# Tuning an antibody Fv against a DUF306 domain-containing protein

The starting design was an antibody Fv set against the strands and adjoining loops of a DUF306 domain-containing protein. All structures and binding outcomes here were predicted computationally, not measured.

Target sequence: MKPLLALGLLAAALAGCAGKPVQLETERTYSVEWIGERPLIDNSHLTIILGEDGRAYGNAGCNHWFASYTRDGDKLSFSDAGSTRKMCAPALMEQENRFLQSLTTIERWDISPIDQLRLWPASGKPIRLWPDK

Starting design: VH: EVQLVQSGAEVKKPGASVKVSCKASGYTFTDYLMHWVRQAPGQGLEWIGGIFPARSVPFYRRKFQGRVTMTADTSTSTVYMELSSLRSEDTAVYYCAREDLDINTIEYWGQGTLVTVSS VL: DVQVTQSPSSLSASVGDRVTITCRSSESIPEGSYFNSLSWYLHKPGKAPQLLIYEISSRLSGVPDRFSGSGSGTDFTLTISSLQPEDFATYYCQQSDDLKLTFGQGTKVEIK

In silico complex, binder last:
């Protein structure tokens, strides 16, 4: 007699649990893919890490680099950039110098429709990065 | 000829702070980053963090974030590591160590500074 | 954080023995990076650590050729081909991941 429909229901619609969208996070490593109009040369690896205390650093291909940064919402700027003083192959040194110079031009950031981090100068193409791991 | 000479041993009570110095010589101080590594009794080596001495830019292991402060004084070629809110498990020998950029690893070590935390 | 595990924690050996110490990283070390690599150190009581091997397999100048390093991915090995009296020490692997360093827990090599 009489069914007890266990309407087992309840959807566990915890849709928000799948991986978070990319955000600009402190203490997170971001790997550079493009510097403006140019992709990284083969077999190079450049990174940006934003520290909690207004300091930025990472790897610029040949040397470790460092700078100060400020962030207010989508506004982002770097200052006082420098690096350690190792010599590598000329192509890697050229890319490293171009990367460090491009940082001085950055004014803002956003996240692209494919979840790529982009750092934008006032005009021209951005630095494009992916979060590591 | 690279030398890293550290300050002398310290005895501290729990809750205090300690500041260890590391004076560098024999190279261009601002061209190389400096690490801090410790070894507690009967334990292995533990990385604490490091610093770019040019403009005194530190980076820390997450475990120590909030308790450690690293600074550099380019006029004296000296790096400092300050560890606060000391506990007995912070008893260790603390080393400054310079990375050699040609080989991308630590090659030069200070003599070590024993910090003892006891009631 | 990267975890690095050494094996064994200790071993006893005689002069002339071949000794092998392994190191396993929780994350793969990419090939060709200046900033992601593995090194080996020797540490004796009362002295600072001493670098032996950098970049997985490169022997530091002045280190005897009985010491060799090898490995890739997550698995790395230090080999001492013929143990000498001065080789009784604790050995550490150290992984570099960008600016972050992780040491293994150490392997103590004792005289049998």
């Amino acid at each position: 007699m009489k069914p007890l429909l266990a309407l087992g229901l309840l959807a566990a619609a915890l849709a928000g649990c799948a991986g978070k969208p990319v955000q600009l996070e402190t203490e997170r490593t971001y790997s550079v893919e493009w510097i403006g109009e140019r992709p990284l040369i083969d077999n190079s690896h450049l990174t940006i890490i934003l520290g909690e205390d207004g300091r930025a650093y990472g790897n610029a291909g040949c040397n470790h680099w460092f700078a100060s940064y400020t962030r207010d919402g989508d506004k982002l700027s770097f200052s006082d950039a420098g690096s350690t003083r190792k010599m590598c192959a000329p192509a890697l040194m050229e890319q490293e110098n171009r990367f460090l110079q491009s940082l001085t031009t950055i004014e803002r950031w956003d996240i692209s429709p494919i979840d790529q981090l982009r750092l934008w100068p006032a005009s021209g193409k951005p630095i494009r990065l992916w979060p590591d791991k | 000829e690279v030398q890293l000479v550290q300050s002398g041993a310290e005895v501290k009570k729990p809750g205090a702070s300690v500041k260890v110095s590391c004076k560098a010589s024999g190279y261009t101080f601002t061209d190389y980053l400096m690490h801090w590594v410790r070894q507690a009794p009967g334990q292995g080596l533990e990385w604490i963090g490091g610093i770019f001495p040019a403009r005194s830019v530190p980076f820390y292991r997450r475990k120590f974030q909030g308790r450690v402060t690293m600074t550099a004084d380019t006029s004296t070629s000296t790096v400092y590591m300050e560890l606060s809110s000391l506990r007995s498990e912070d008893t260790a020998v603390y080393y400054c160590a310079r990375e050699d950029l040609d080989i991308n690893t630590i090659e030069y070590w200070g003599q070590g500074t024993l910090v003892t935390v006891s009631s | 954080d990267v975890q690095v595990t050494q094996s064994p924690s200790s071993l006893s050996a005689s002069v002339g023995d071949r000794v092998t110490i392994t190191c396993r990283s929780s994350e793969s070390i990419p090939e060709g990076s200046y900033f992601n690599s593995l090194s080996w150190y020797l540490h004796k009581p009362g002295k600072a650590p001493q670098l032996l091997i950098y970049e997985i397999s490169s022997r530091l100048s002045g280190v005897p050729d009985r010491f060799s390093g090898s490995g890739s991915g997550t698995d790395f090995t230090l080999t001492i081909s013929s143990l000498q009296p001065e080789d009784f020490a604790t050995y550490y692997c150290q992984q570099s991941d960008d600016l972050k360093l992780t040491f293994g827990q150490g392997t103590k090599v004792e005289i049998k």

HC and LC mark the binder's heavy and light chains, each numbered sequentially; residues without a chain label belong to the target.

CDR-H2 lay over target R55, Y57 and F66, while CDR-H1 and CDR-H3 met the T84–K86 loop. CDR-L1 covered much of N59–H64, and CDR-L3 reached T47 and Y57. Each step modified the best design so far, called the reference.

## Step 1

HC R55I, HC L101V, LC E27K and LC Y34T replaced residues touching, respectively, F66 and D80, T84 and K86, K133, and L92. Predicted affinity decreased sharply, and the Fv could not be placed reliably. The loss could not be traced to any one replacement.

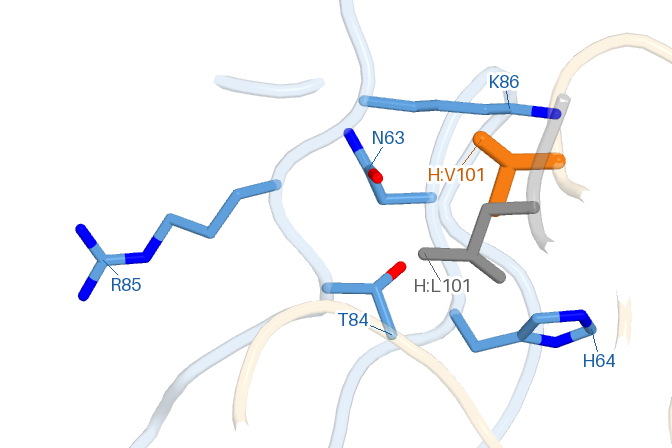
HC L101V near target T84 and K86, with the old side chain gray, the new one orange and target residues blue. These views use one predicted model apiece and draw its polar contacts as dashes; only those that persist from model to model count as bonds in the text.

## Step 2

HC D31Y and HC L101H altered an R85 salt bridge and contacts with T84 and K86; LC G32Q and LC F35M changed residues beside N43 and across N59–H64. Predicted binding was essentially unchanged, so the reference stayed. The tyrosine, histidine and methionine retained contact with R85, K86 and N59, respectively, and gains and losses may have cancelled.

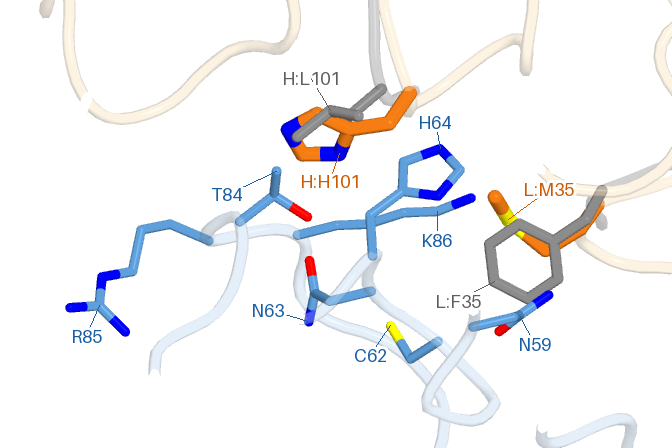
LC F35M and HC L101H with target N59, H64, T84 and K86.

## Step 3

LC D98L replaced an aspartate hydrogen-bonded to T47. The modelled interaction became much weaker, with no dependable pose. Leucine's side chain cannot hydrogen-bond, so this site probably needed a polar partner.

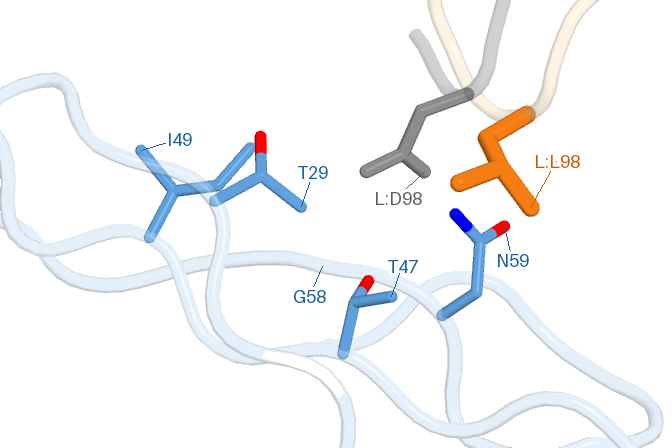
LC D98L beside target T47 and N59.

## Step 4

HC V57I enlarged a residue on target R55 and F66, and LC F35L removed the ring over N59–H64. LC S33D and LC S96N replaced serines without steady contacts. The design was predicted to bind more tightly and became the reference.

HC I57 now reached A67, LC L35 kept most of the ring's contacts, and LC D33 lay against H45 and hydrogen-bonded to N59. LC N96 still had no consistent partner. The added contacts plausibly helped, though none was isolated.

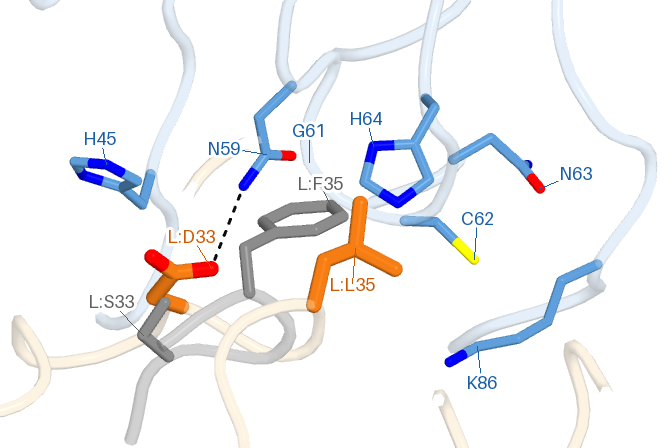
LC F35L and LC S33D with target H45, N59 and H64.

## Step 5

LC Y34P removed a tyrosine that rested on L92 and, in this reference, hydrogen-bonded to the N43 backbone. It was predicted to weaken binding greatly. Proline only grazed G61, C62 and K86; it lacks tyrosine's reach and hydroxyl, and may also have distorted the loop.

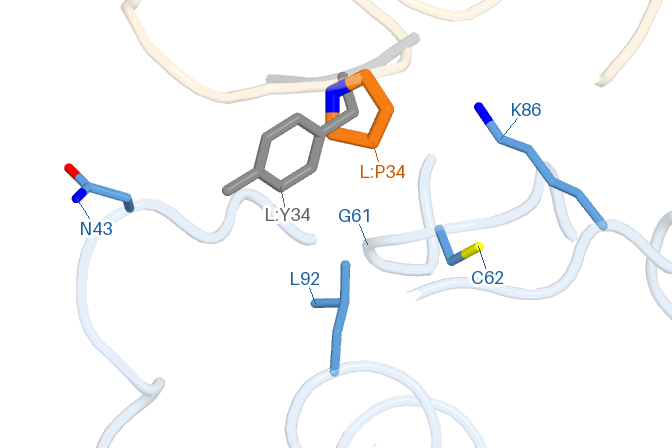
LC Y34P with target N43, G61 and L92.

## Step 6

HC L101Y and HC N104W changed the partners of T84 and K86. LC D33H and LC Y34H changed those of H45 and N59, and of N43 and L92. Predicted affinity decreased steeply. The heavy-chain aromatics still met K86, but neither histidine engaged firmly, suggesting that losing the CDR-L1 hydrogen bonds contributed.

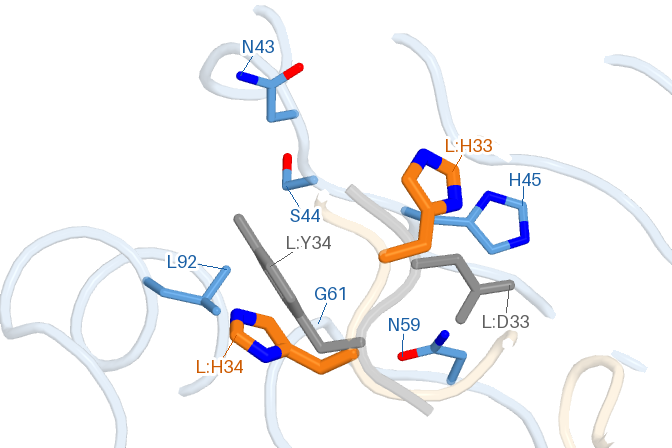
LC D33H and LC Y34H with target N43, H45, N59 and L92.

## Step 7

HC F52Q replaced a ring against F66, S83 and T84, and HC R55D an arginine bonded to the D80 and A81 backbone. The modelled interaction held about level, and neither was kept. HC D55 made only glancing contacts, but new hydrogen bonds from HC Q52 to the S83 backbone and from LC D98 to H64 may have compensated.

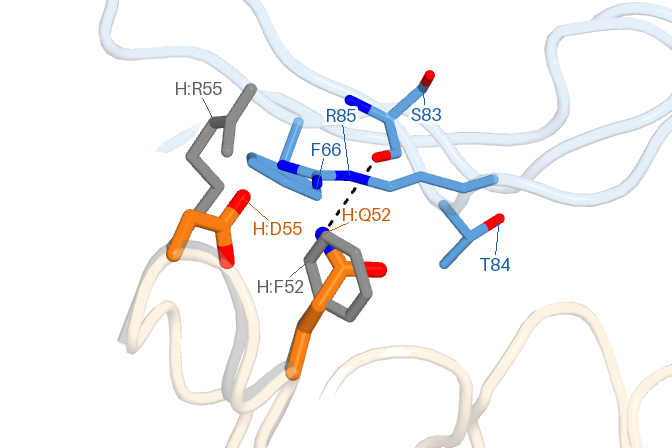
HC F52Q and HC R55D near target F66 and S83, with the old binder laid onto the new pose.

## Step 8

HC R55K exchanged the same backbone-bonded arginine for another cation. This design was predicted to bind more weakly. Lysine lay against F66 and D80 without those hydrogen bonds, so positive charge alone was apparently insufficient.

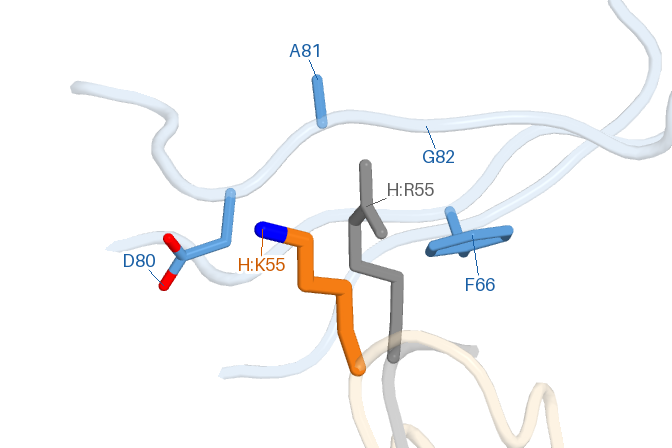
HC R55K with target F66, D80 and A81.

## Step 9

HC N104D put an acid in place of the amide hydrogen-bonded to K86. Predicted affinity decreased greatly, and no reliable pose emerged. A salt bridge to the lysine might have been expected, and the contacts did not explain the loss.

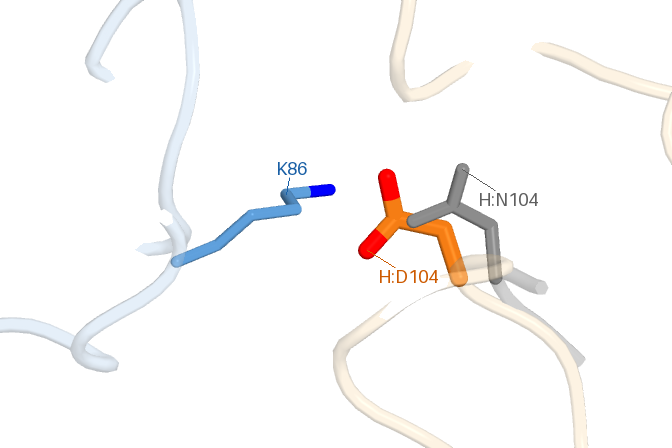
HC N104D beside target K86.

## Step 10

HC D31R reversed the charge facing R85, HC F52K and HC F59R replaced rings on F66, and LC L35T shortened a residue over N59–H64. Predicted affinity hardly moved, and the reference stayed. The pose, however, was different: HC R31 paired with D42 and HC K52 with E33. The tie therefore said little about what the original site tolerated.

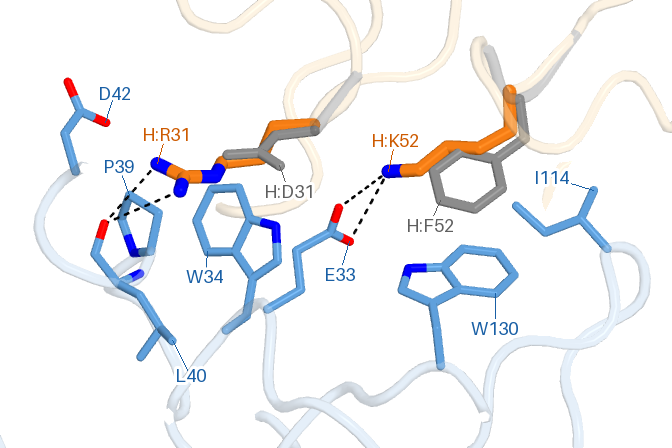
HC F52K and HC D31R near target E33 and D42, with the old binder laid onto the new pose.

## Step 11

HC I57L and HC P58S changed two partners of target R55. They came with LC E31R, at the edge of N43–H45, and LC D33M, replacing N59's hydrogen-bond partner. The modelled interaction got far weaker, leaving the placement uncertain. Lost polar bonding or a looser CDR-H2 could each have contributed.

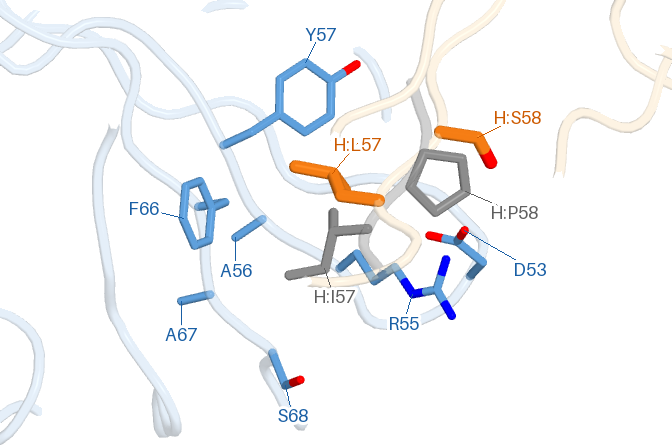
HC I57L and HC P58S with target R55, F66 and A67.

## Step 12

HC D31E lengthened the acid paired with R85, and HC R55N shortened the residue bonded to the D80 and A81 backbone. Predicted affinity increased, and both were carried forward.

HC N55 hydrogen-bonded to the backbones of F66 and D80, and HC F52 gained G82, whereas HC E31 merely brushed T84 in this model. Asparagine's bridge between strand and loop seemed the likelier cause, although the two were not tested separately.

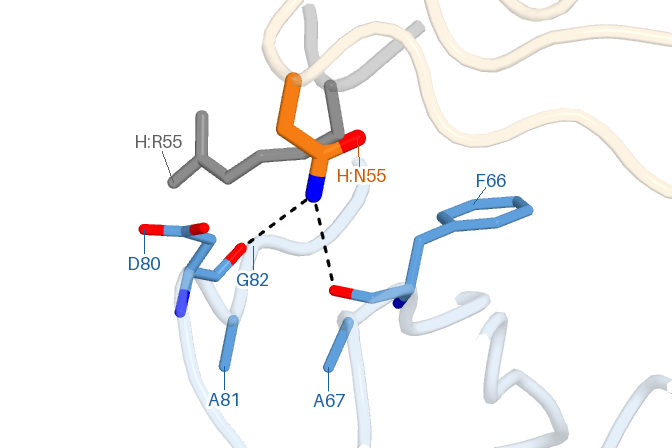
HC R55N with target F66, D80 and G82.

## Step 13

HC F52T and HC F59V removed the rings on F66, while LC G32T and LC Y34W changed a glycine near N43–H45 and the tyrosine spanning N43 and L92. The set was predicted to weaken binding severely. No trustworthy pose remained; lost aromatic packing was one plausible cause.

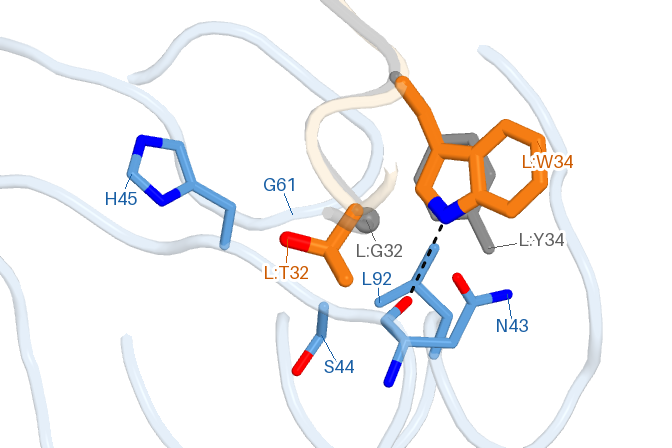
LC Y34W and LC G32T with target N43, H45 and L92.

## Step 14

HC N55K replaced the bridge between F66 and D80. LC E31P and LC G32D changed residues skirting N43–H45, and LC D33N the acid bonded to N59. The variant was predicted to bind far more weakly. LC D32 gained a backbone hydrogen bond to H45, but HC K55 and LC N33 lost their predecessors' hydrogen bonds, which probably mattered more.

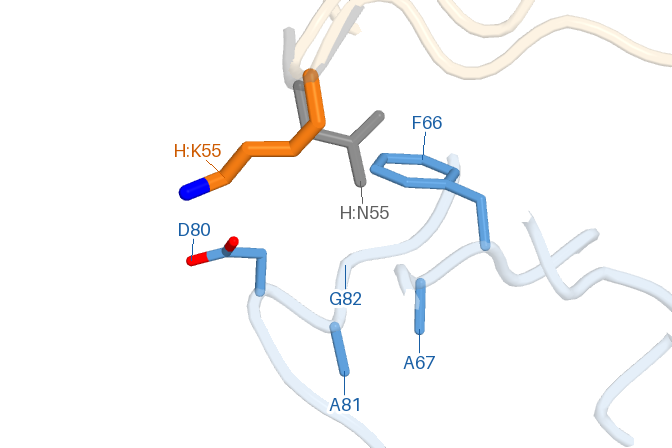
HC N55K with target F66 and D80.

## Step 15

HC N55L alone swapped the amide bonded to F66 and D80 for a similarly sized hydrophobe. The modelled interaction became much weaker. Leucine touched F66, A67 and D80, while HC F52 lost G82 and S83. Filling the space was apparently no substitute for bonding to the backbone.

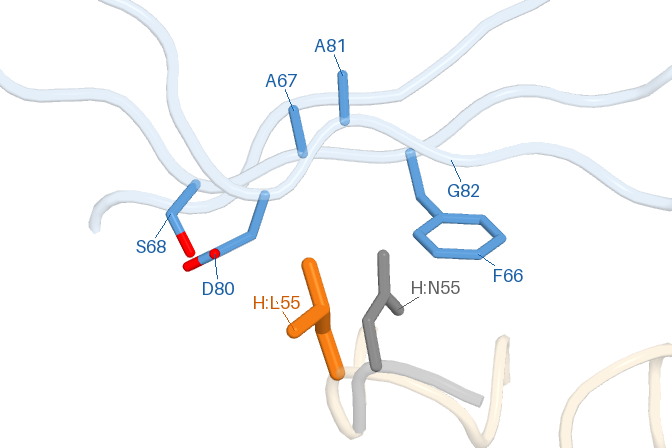
HC N55L with target F66, A67 and D80.

## Step 16

HC L101H replaced a leucine resting on T84. It was predicted to strengthen binding greatly and was kept. Histidine contacted both T84 and K86, and framework HC Y60 reached target R55. The flat, polar ring may have suited this polar loop better. In step 2, its companions or the different background had presumably hidden that benefit.

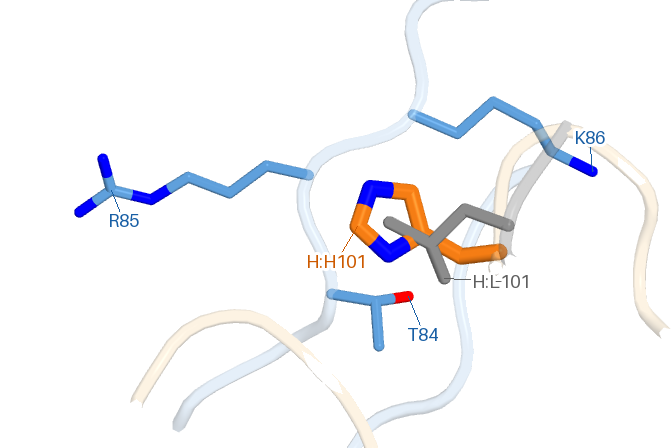
HC L101H with target T84, R85 and K86.

## The final design

The design from step 16 was the best overall, predicted to bind far more tightly than the start. It carried HC D31E, HC R55N, HC V57I, HC L101H, LC S33D, LC F35L and LC S96N. Its interface was confidently modelled, with HC E31 now forming a salt bridge to R85.

Final sequence: VH: EVQLVQSGAEVKKPGASVKVSCKASGYTFTEYLMHWVRQAPGQGLEWIGGIFPANSIPFYRRKFQGRVTMTADTSTSTVYMELSSLRSEDTAVYYCAREDHDINTIEYWGQGTLVTVSS VL: DVQVTQSPSSLSASVGDRVTITCRSSESIPEGDYLNSLSWYLHKPGKAPQLLIYEISSRLSGVPDRFSGSGSGTDFTLTISSLQPEDFATYYCQQNDDLKLTFGQGTKVEIK

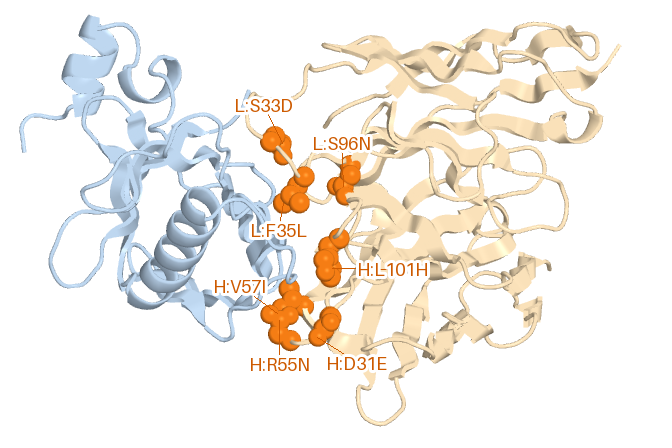
The final complex, with the target pale blue, the binder pale orange and side chains that differ from the start as orange spheres.

## What this target wanted

The predictions favored a hydrophobic center over target Y57, H64 and F66, supplied by HC F52, HC I57, HC F59, LC L35 and LC L99, surrounded by well-placed polar groups. Single replacements gave the clearest preferences: histidine at HC 101 against T84 and K86, asparagine at HC 55 for the F66 and D80 backbone, asparagine at HC 104 for K86, tyrosine at LC 34 for N43 and L92, and aspartate at LC 98 for T47. Aspartate at LC 33, facing N59, was supported only by combined changes.

The predictions disfavored leucine at HC 55 or LC 98, lysine at HC 55, aspartate at HC 104 and proline at LC 34. Around this site, preserving hydrogen bonds appeared to matter more than matching size or charge.